Shaping an antibody against a bacterial cupin protein

A surface that mixes exposed backbone, aromatic rings and charges of both signs poses an awkward chemical problem. A binder has to cover the greasy parts while giving each polar group it buries a substitute for water. Here that surface belonged to a bacterial cupin domain-containing protein, and the binder was an antibody Fv. All structures and changes in binding were predicted, not measured.

Target sequence: MGSRFVMKDEVETTSFDWGTAGMRGAPTSTGCESYVVMDVELAPGFAHAFHKHPEQDEMIIVKQGRIVQWLDDDKAELGPGDSVHIDRDVVHGSYNDFDEPAHLQVVLAPAHGEGGYTAVDVSAEDPWASKR

Starting design: VH: EVQLVESGGGLVQPGRSLRLSCTASGFTFSDYWMDWVRQAPGKGLEWVAEIKSKSRNYHTEYAESVKGRFTISRDDSKSIVYLQMNSLRTEDTALYYCTREIILDGFYGVERGLEVWGKGTTVTVSS VL: DIQMTQSPSSVSASVGDRVTITCRASQSVYMLLNWYQQKPGKAPKLLIYKASTLQSGVPSRFSGSGSGTDFTLTISSLQPEDFASYFCQQSDDYPWTFGGGTKVEME

Here is the predicted structure of the unmutated complex.
């Protein structure tokens, strides 16, 4: 691949259990293996439940709306312009406990696994099962 | 028609045990999280216990006042929720309601509320 | 435990009145706040969940608002069937807790 422009209409959206994601930069689109950038919409009343990325650091930036963001056993409300840094293998979850869509931009580094993204769901395990 | 019917209440002495049952009908019981809520005579509402669906490994939570004494359980094949109440105290005297949460369990729905209530079964703990 | 404080504990009102009930949480519960109605001798009924979402079949004269620690239930024009007790309940952290209730009674 190589250096290139990525126009908004070139970003293909994929449905997940917690909402939608568009891969703005990934091995499968730009060929970049240093990071992944995703555009994420999280509908009201939905979440990406407790999970972790064993080999990827993550930053989540809220562009619109609000989320309750968990970071291990801590939580905070994030609104437009707020962000969270998540070290690899740290459990986290993003919950739209509000009444409007949340638009997030998500960066993972490095790219890892199929499509540059790997997640391990822990939402049914203690202590996170006792939190949500 | 969605229904929850509690049974097994009665008059018991302090220190004794009682098992409440809640029979569910009119919905796919195994998909829902279920709770017990109690109301002492002339008093407000107190959440007692929750049991989640199979997809959440039937995880349970308890109010501090009952932890270690009460056990919530479910039998998906019979559509029944149970509350085993051990070491009963006079302050456990209440009308006990079985409730169904809003959540249609998608691993991903986060909306919480006690949507369906039974009529309750009365537990009186008195010497 | 998150404490839920309701006020007033009772209100006397007439049919047609606007009734406002408040609920305060001891810490932020975001929008994870529900409202229930209970008539004498009956089980509670869910009115509102997620602070402002009206449960199916609940009349539009009921509305909820708030986020964080301060929440309000409003009955825009009280009807005879609305004389009841009202409870808020947070669903943010276990144990889930209810407010002490507000009794709406005929003046």
């Amino acid at each position: 691949m190589g250096s290139r422009f990525v126009m908004k209409d070139e970003v293909e959206t994929t449905s997940f259990d917690w909402g939608t994601a568009g891969m703005r930069g990934a091995p499968t689109s730009t060929g970049c293996e240093s990071y992944v950038v995703m555009d994420v919409e999280l509908a009201p009343g939905f979440a990406h439940a407790f999970h972790k990325h064993p080999e990827q650091d993550e930053m989540i930036i809220v562009k619109q709306g609000r989320i309750v963001q968990w970071l291990d056993d801590d939580k905070a409300e994030l609104g437009p312009g707020d962000s969270v840094h998540i070290d690899r293998d740290v459990v986290h979850g993003s919950y739209n406990d509000f009444d409007e869509p949340a638009h997030l931009q998500v960066v993972l580094a490095p790219a890892h696994g199929e499509g540059g993204y790997t997640a391990v769901d822990v939402s049914a395990e203690d202590p996170w099962a006792s939190k949500r | 028609e969605v229904q929850l019917v509690e049974s097994g209440g009665g008059l018991v002495q302090p220190g004794r045990s009682l098992r409440l049952s809640c029979t569910a009908s009119g919905f796919t019981f195994s998909d829902y999280w279920m709770d017990w809520v109690r109301q002492a005579p002339g008093k407000g509402l107190e959440w007692v216990a929750e049991i989640k669906s199979k997809s959440r490994n039937y995880h349970t939570e308890y109010a501090e006042s009952v932890k270690g004494r009460f056990t919530i359980s479910r039998d998906d094949s019979k559509s029944i929720v149970y509350l085993q109440m051990n070491s009963l105290r006079t302050e456990d005297t209440a009308l006990y309601y079985c409730t169904r949460e809003i959540i249609l369990d998608g691993f991903y729905g986060v909306e919480r509320g006690l949507e369906v209530w039974g009529k309750g079964t009365t537990v009186t703990v008195s010497s | 435990d998150i404490q839920m404080t309701q006020s007033p504990s009772s209100v006397s009102a007439s049919v047609g009145d606007r009734v406002t009930i408040t609920c305060r949480a001891s810490q932020s519960v975001y929008m994870l706040l529900n409202w229930y109605q209970q008539k004498p001798g009956k089980a509670p009924k869910l009115l509102i969940y997620k602070a402002s979402t009206l449960q199916s079949g609940v009349p539009s004269r009921f509305s909820g608002s708030g986020s964080g620690t301060d929440f309000t239930l409003t009955i825009s024009s009280l009807q005879p069937e609305d004389f009841a007790s009202y409870f808020c309940q947070q669903s943010d952290d276990y144990p889930w807790t209810f407010g002490g209730g507000t009794k709406v009674e005929m003046e």

HC and LC mark the antibody's heavy and light chains, each numbered sequentially, and residues without either label belong to the target. Each variant was built on the best design so far and compared with it.

1. LC L32→F changed a CDR-L1 leucine that rested against D97. Following this change, the complex was predicted to be far less stable. No reliable binding pose emerged, so the idea that the larger, rigid ring crowded the site is only an inference.

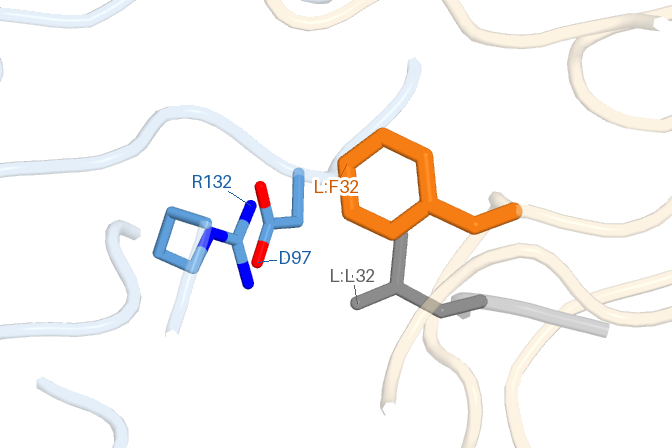
LC L32→F near target D97 and R132, with the old side chain in gray, the new one in orange and target residues in blue. Throughout, dashed lines are the polar contacts of just the one model drawn; the text goes by what most predictions agree on, which may be fewer bonds.

2. HC K52→W replaced a CDR-H2 lysine that hydrogen-bonded to the backbone of A129 and R132. The computed effect on binding was a large reduction, and the antibody could not be placed with confidence. Tryptophan probably could not mimic a flexible, positive side chain reaching for backbone carbonyls.

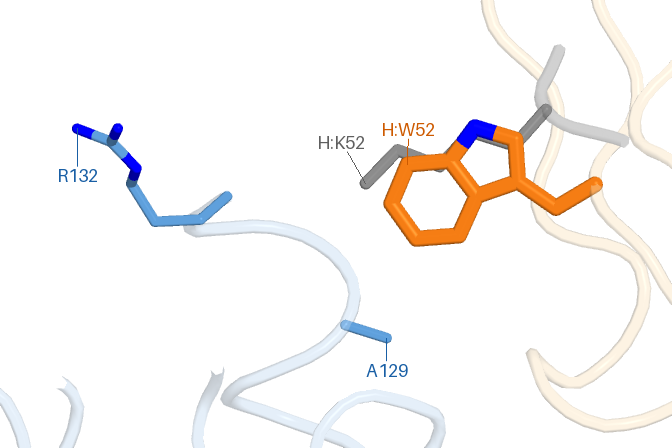
HC K52→W beside target A129 and R132.

3. HC E111→R reversed the charge of a CDR-H3 residue lying against G45. The change was predicted to be strongly detrimental to binding. There was no trustworthy pose to inspect, though repulsion from nearby K131 and R132 is a plausible cause.

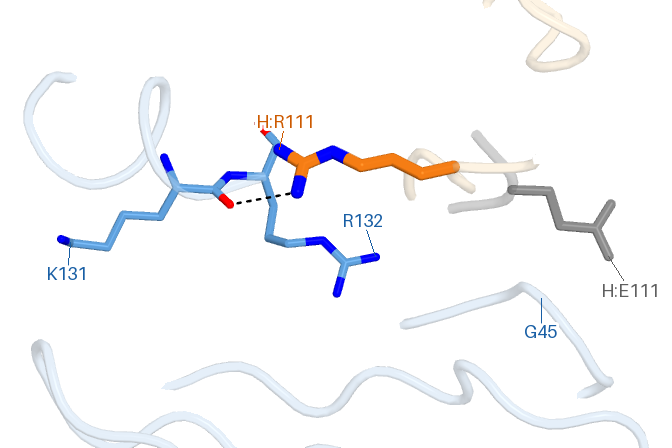
HC E111→R with target G45, K131 and R132.

4. HC H59→D/HC Y108→D altered two loops. The CDR-H2 histidine had hydrogen-bonded to D126 and S130 and leaned on A129 and S130, while the CDR-H3 tyrosine shared a backbone hydrogen bond with A47. Following these changes, the modelled complex was far less stable, and its geometry was uncertain. Trading rings for carboxylates, which are costly to bury, may have hurt at either position.

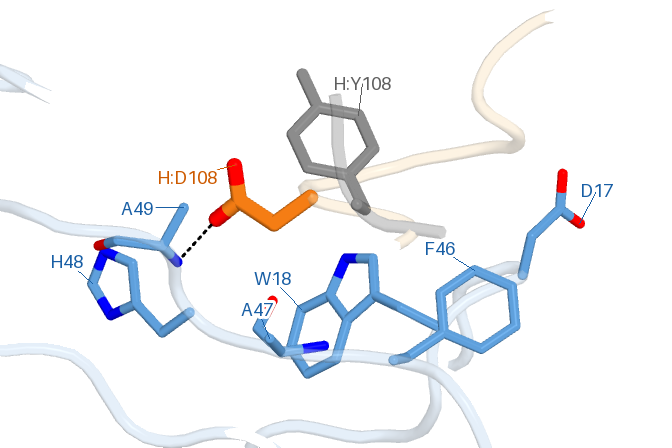
HC Y108→D among target W18, F46, A47 and H48.

5. HC G109→A/HC V110→T changed neighbors in CDR-H3. The glycine had grazed G45, while the valine bonded to it backbone to backbone and contacted G45, F46 and Y95. The predicted effect on binding was an improvement, and both changes were carried forward. Threonine kept the backbone bond, added another hydrogen bond to the G45 backbone and lay against F46, A47 and Y95. Alanine only brushed G45 and F46. A hydroxyl on a valine-shaped side chain plausibly suited this exposed strand, although alanine may also have steadied the loop.

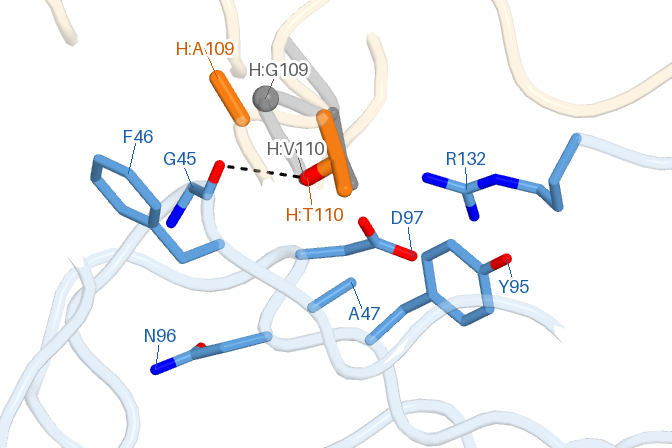
HC G109→A/HC V110→T near target G45, F46, A47 and Y95.

6. HC N57→L/HC H59→M made CDR-H2 more hydrophobic, replacing an asparagine that skimmed A124 and the histidine that met D126, A129 and S130. The pair was predicted to be highly detrimental to binding. Without a dependable pose, contacts could not explain the loss or assign it to one change.

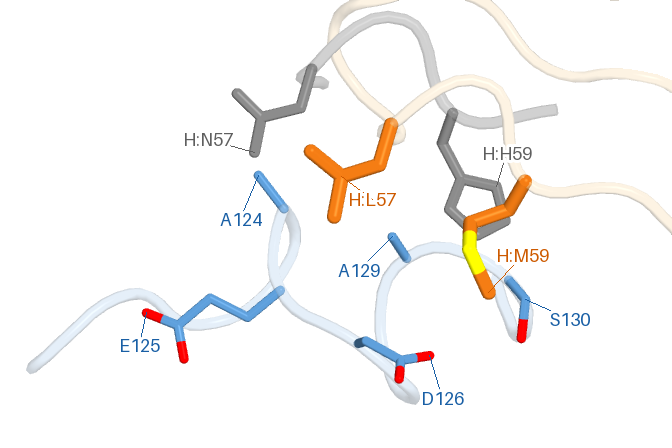
HC N57→L/HC H59→M near target A124, D126, A129 and S130.

7. HC K52→R/LC D93→E lengthened two side chains while keeping their charges. At this stage the lysine bonded only to the A129 backbone, and the CDR-L3 aspartate formed a salt bridge with K75. With both changes, the complex was predicted to be more stable, making this the best design so far. Arginine reached the backbone of both A129 and R132, and glutamate preserved the salt bridge. HC R56 gained a hydrogen bond to the S123 backbone, while HC H59 lost its bond to D126. Arginine's broad head may have bridged the carbonyls better, but its contribution was not isolated.

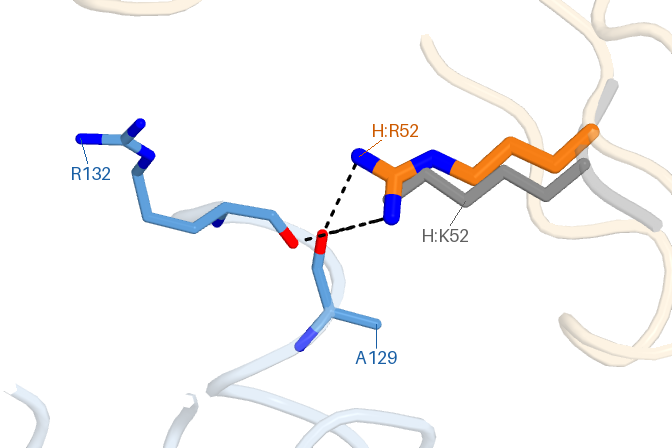
HC K52→R beside target A129 and R132.

8. HC H59→N changed only the histidine, which now sat against A129 and S130. The computed effect on binding was a large reduction. Asparagine hydrogen-bonded to D126 but gave up both of those contacts, and HC R56 lost its contact with A124. The ring's fit against the target helix apparently mattered more than a bond to D126.

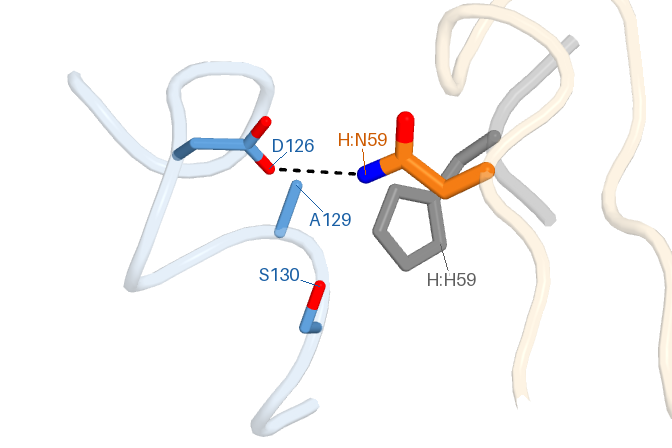
HC H59→N with target D126, A129 and S130.

9. HC F107→G removed a CDR-H3 ring that had no lasting contact with the target. The change was predicted to be beneficial for binding and was kept. Glycine made no steady contact either, so the contacts did not explain the gain. Perhaps the loop settled more easily with less bulk and a more flexible backbone.

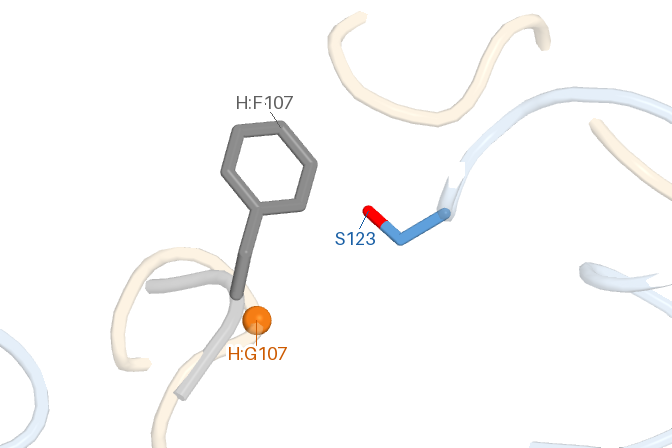
HC F107→G with target S123.

10. HC Y108→I/LC D92→Y replaced a tyrosine that touched W18 and F46 and bonded to the A47 backbone, along with a CDR-L3 aspartate salt-bridged to K75. Following these changes, the modelled complex was far less stable. Isoleucine lost the backbone bond and only grazed F46, A47 and A49. The new tyrosine hydrogen-bonded to K75 and touched R132. LC Y30 lost contact with K75, and LC L32 and LC K50 with D97, which LC M31 now met. Losing the aromatic contact, the salt bridge or both could account for the result.

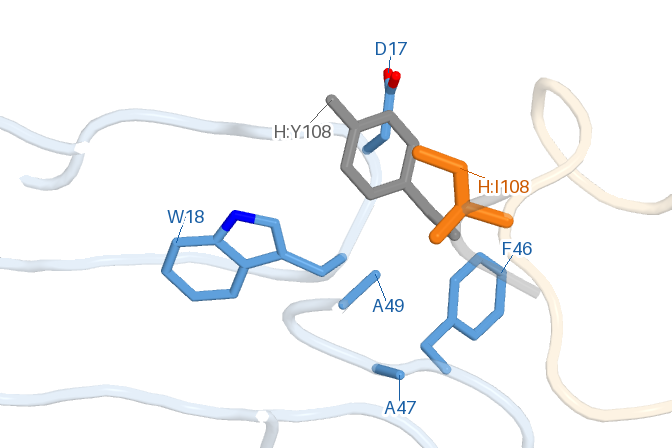
HC Y108→I near target W18, F46, A47 and A49.

11. LC K50→R changed a CDR-L2 lysine that lay against D97 and F98 and hydrogen-bonded to the F98 backbone. The predicted effect on binding was an improvement, and the change was carried forward. Arginine retained those interactions and extended to P44 and G45. HC A109 settled against F46 and framework residue LC S67 bonded to R66, while HC T110 lost packing with G45 and F46 and a hydrogen bond to D97. The wider, flat guanidinium group probably helped by spanning two stretches of the target.

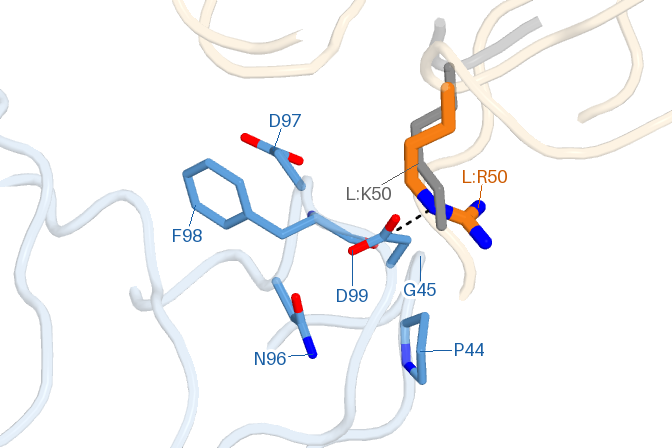
LC K50→R with target P44, G45, D97 and F98.

12. HC R52→W replaced the arginine bonded to the backbone of A129 and R132. Relative to the best design so far, it was predicted to be detrimental to binding. Tryptophan touched both residues but bonded to neither. HC R56 also lost its bond to S123, and framework residue HC E61 let go of S130. Covering this spot seemed a poor substitute for hydrogen-bonding to it.

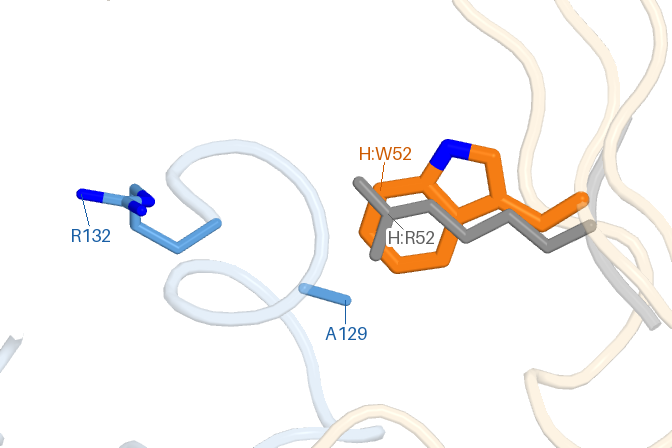
HC R52→W beside target A129 and R132.

13. HC Y108→W enlarged the aromatic residue that contacted W18 and shared a backbone bond with A47. Following this change, the complex was predicted to be about equally stable, so tyrosine stayed. Tryptophan kept both interactions and added packing against A47 and H48. Either ring appeared adequate, and the extra contact brought no clear benefit.

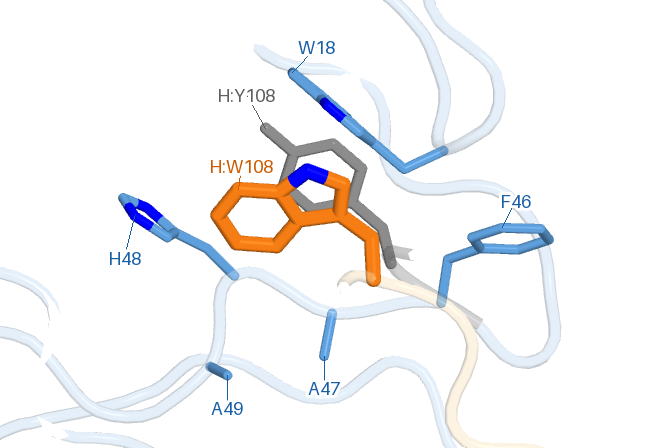
HC Y108→W among target W18, A47 and H48.

14. HC H59→I/LC L32→K replaced the histidine against A129 and S130 and the leucine against D97. The computed effect on binding was a large reduction. Isoleucine retained only A129. Lysine formed a salt bridge with D97 but came close to positive R132, while LC D92 ended up near negative D97. LC Y30 traded K75 and E77 for D97, and HC T110 lost contact with A47. Repulsion and a poorer fit at the helix may each have offset the new salt bridge.

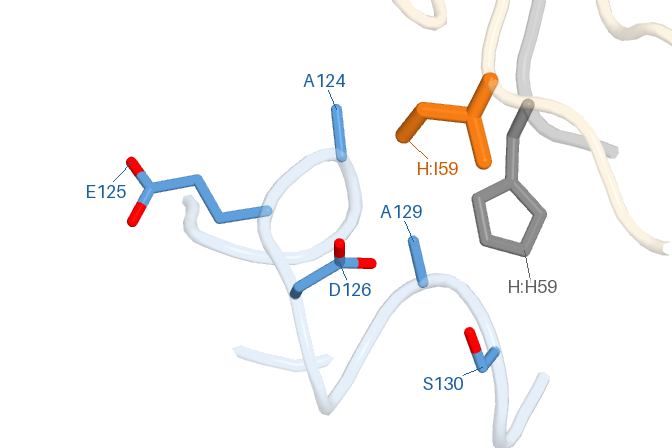
HC H59→I near target D126, A129 and S130.

The best design overall was variant 11, which was predicted to bind far better than the start. It carried HC K52→R/HC F107→G/HC G109→A/HC V110→T/LC K50→R/LC D93→E.

Final design: VH: EVQLVESGGGLVQPGRSLRLSCTASGFTFSDYWMDWVRQAPGKGLEWVAEIRSKSRNYHTEYAESVKGRFTISRDDSKSIVYLQMNSLRTEDTALYYCTREIILDGGYATERGLEVWGKGTTVTVSS VL: DIQMTQSPSSVSASVGDRVTITCRASQSVYMLLNWYQQKPGKAPKLLIYRASTLQSGVPSRFSGSGSGTDFTLTISSLQPEDFASYFCQQSDEYPWTFGGGTKVEME

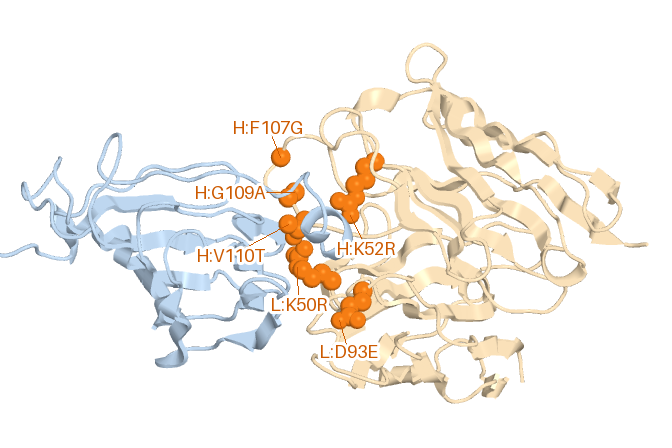
The final complex, with the target in pale blue, the binder in pale orange and side chains that differ from the start as orange spheres.

On this target, the predictions favored hydrogen bonds to exposed backbone: arginine at HC 52 for A129 and R132, arginine at LC 50 for F98, and threonine at HC 110 for G45. Of these, only the LC 50 gain was seen in isolation. They also favored histidine at HC 59 against the helix, tyrosine or tryptophan at HC 108 beside W18, and small residues at HC 107 and HC 109. In the preferred light chain, acidic residues at LC 92 and LC 93 paired with K75, while LC Y30, LC M31 and LC L32 covered the patch around D97 and F98.

The predictions argued against tryptophan at HC 52, asparagine at HC 59, arginine at HC 111 and phenylalanine at LC 32. Other replacements at HC 59, non-aromatic residues at HC 108, tyrosine at LC 92 and lysine at LC 32 also looked risky, though they appeared only in paired changes. A new hydrogen bond or salt bridge was not enough when the surrounding fit suffered.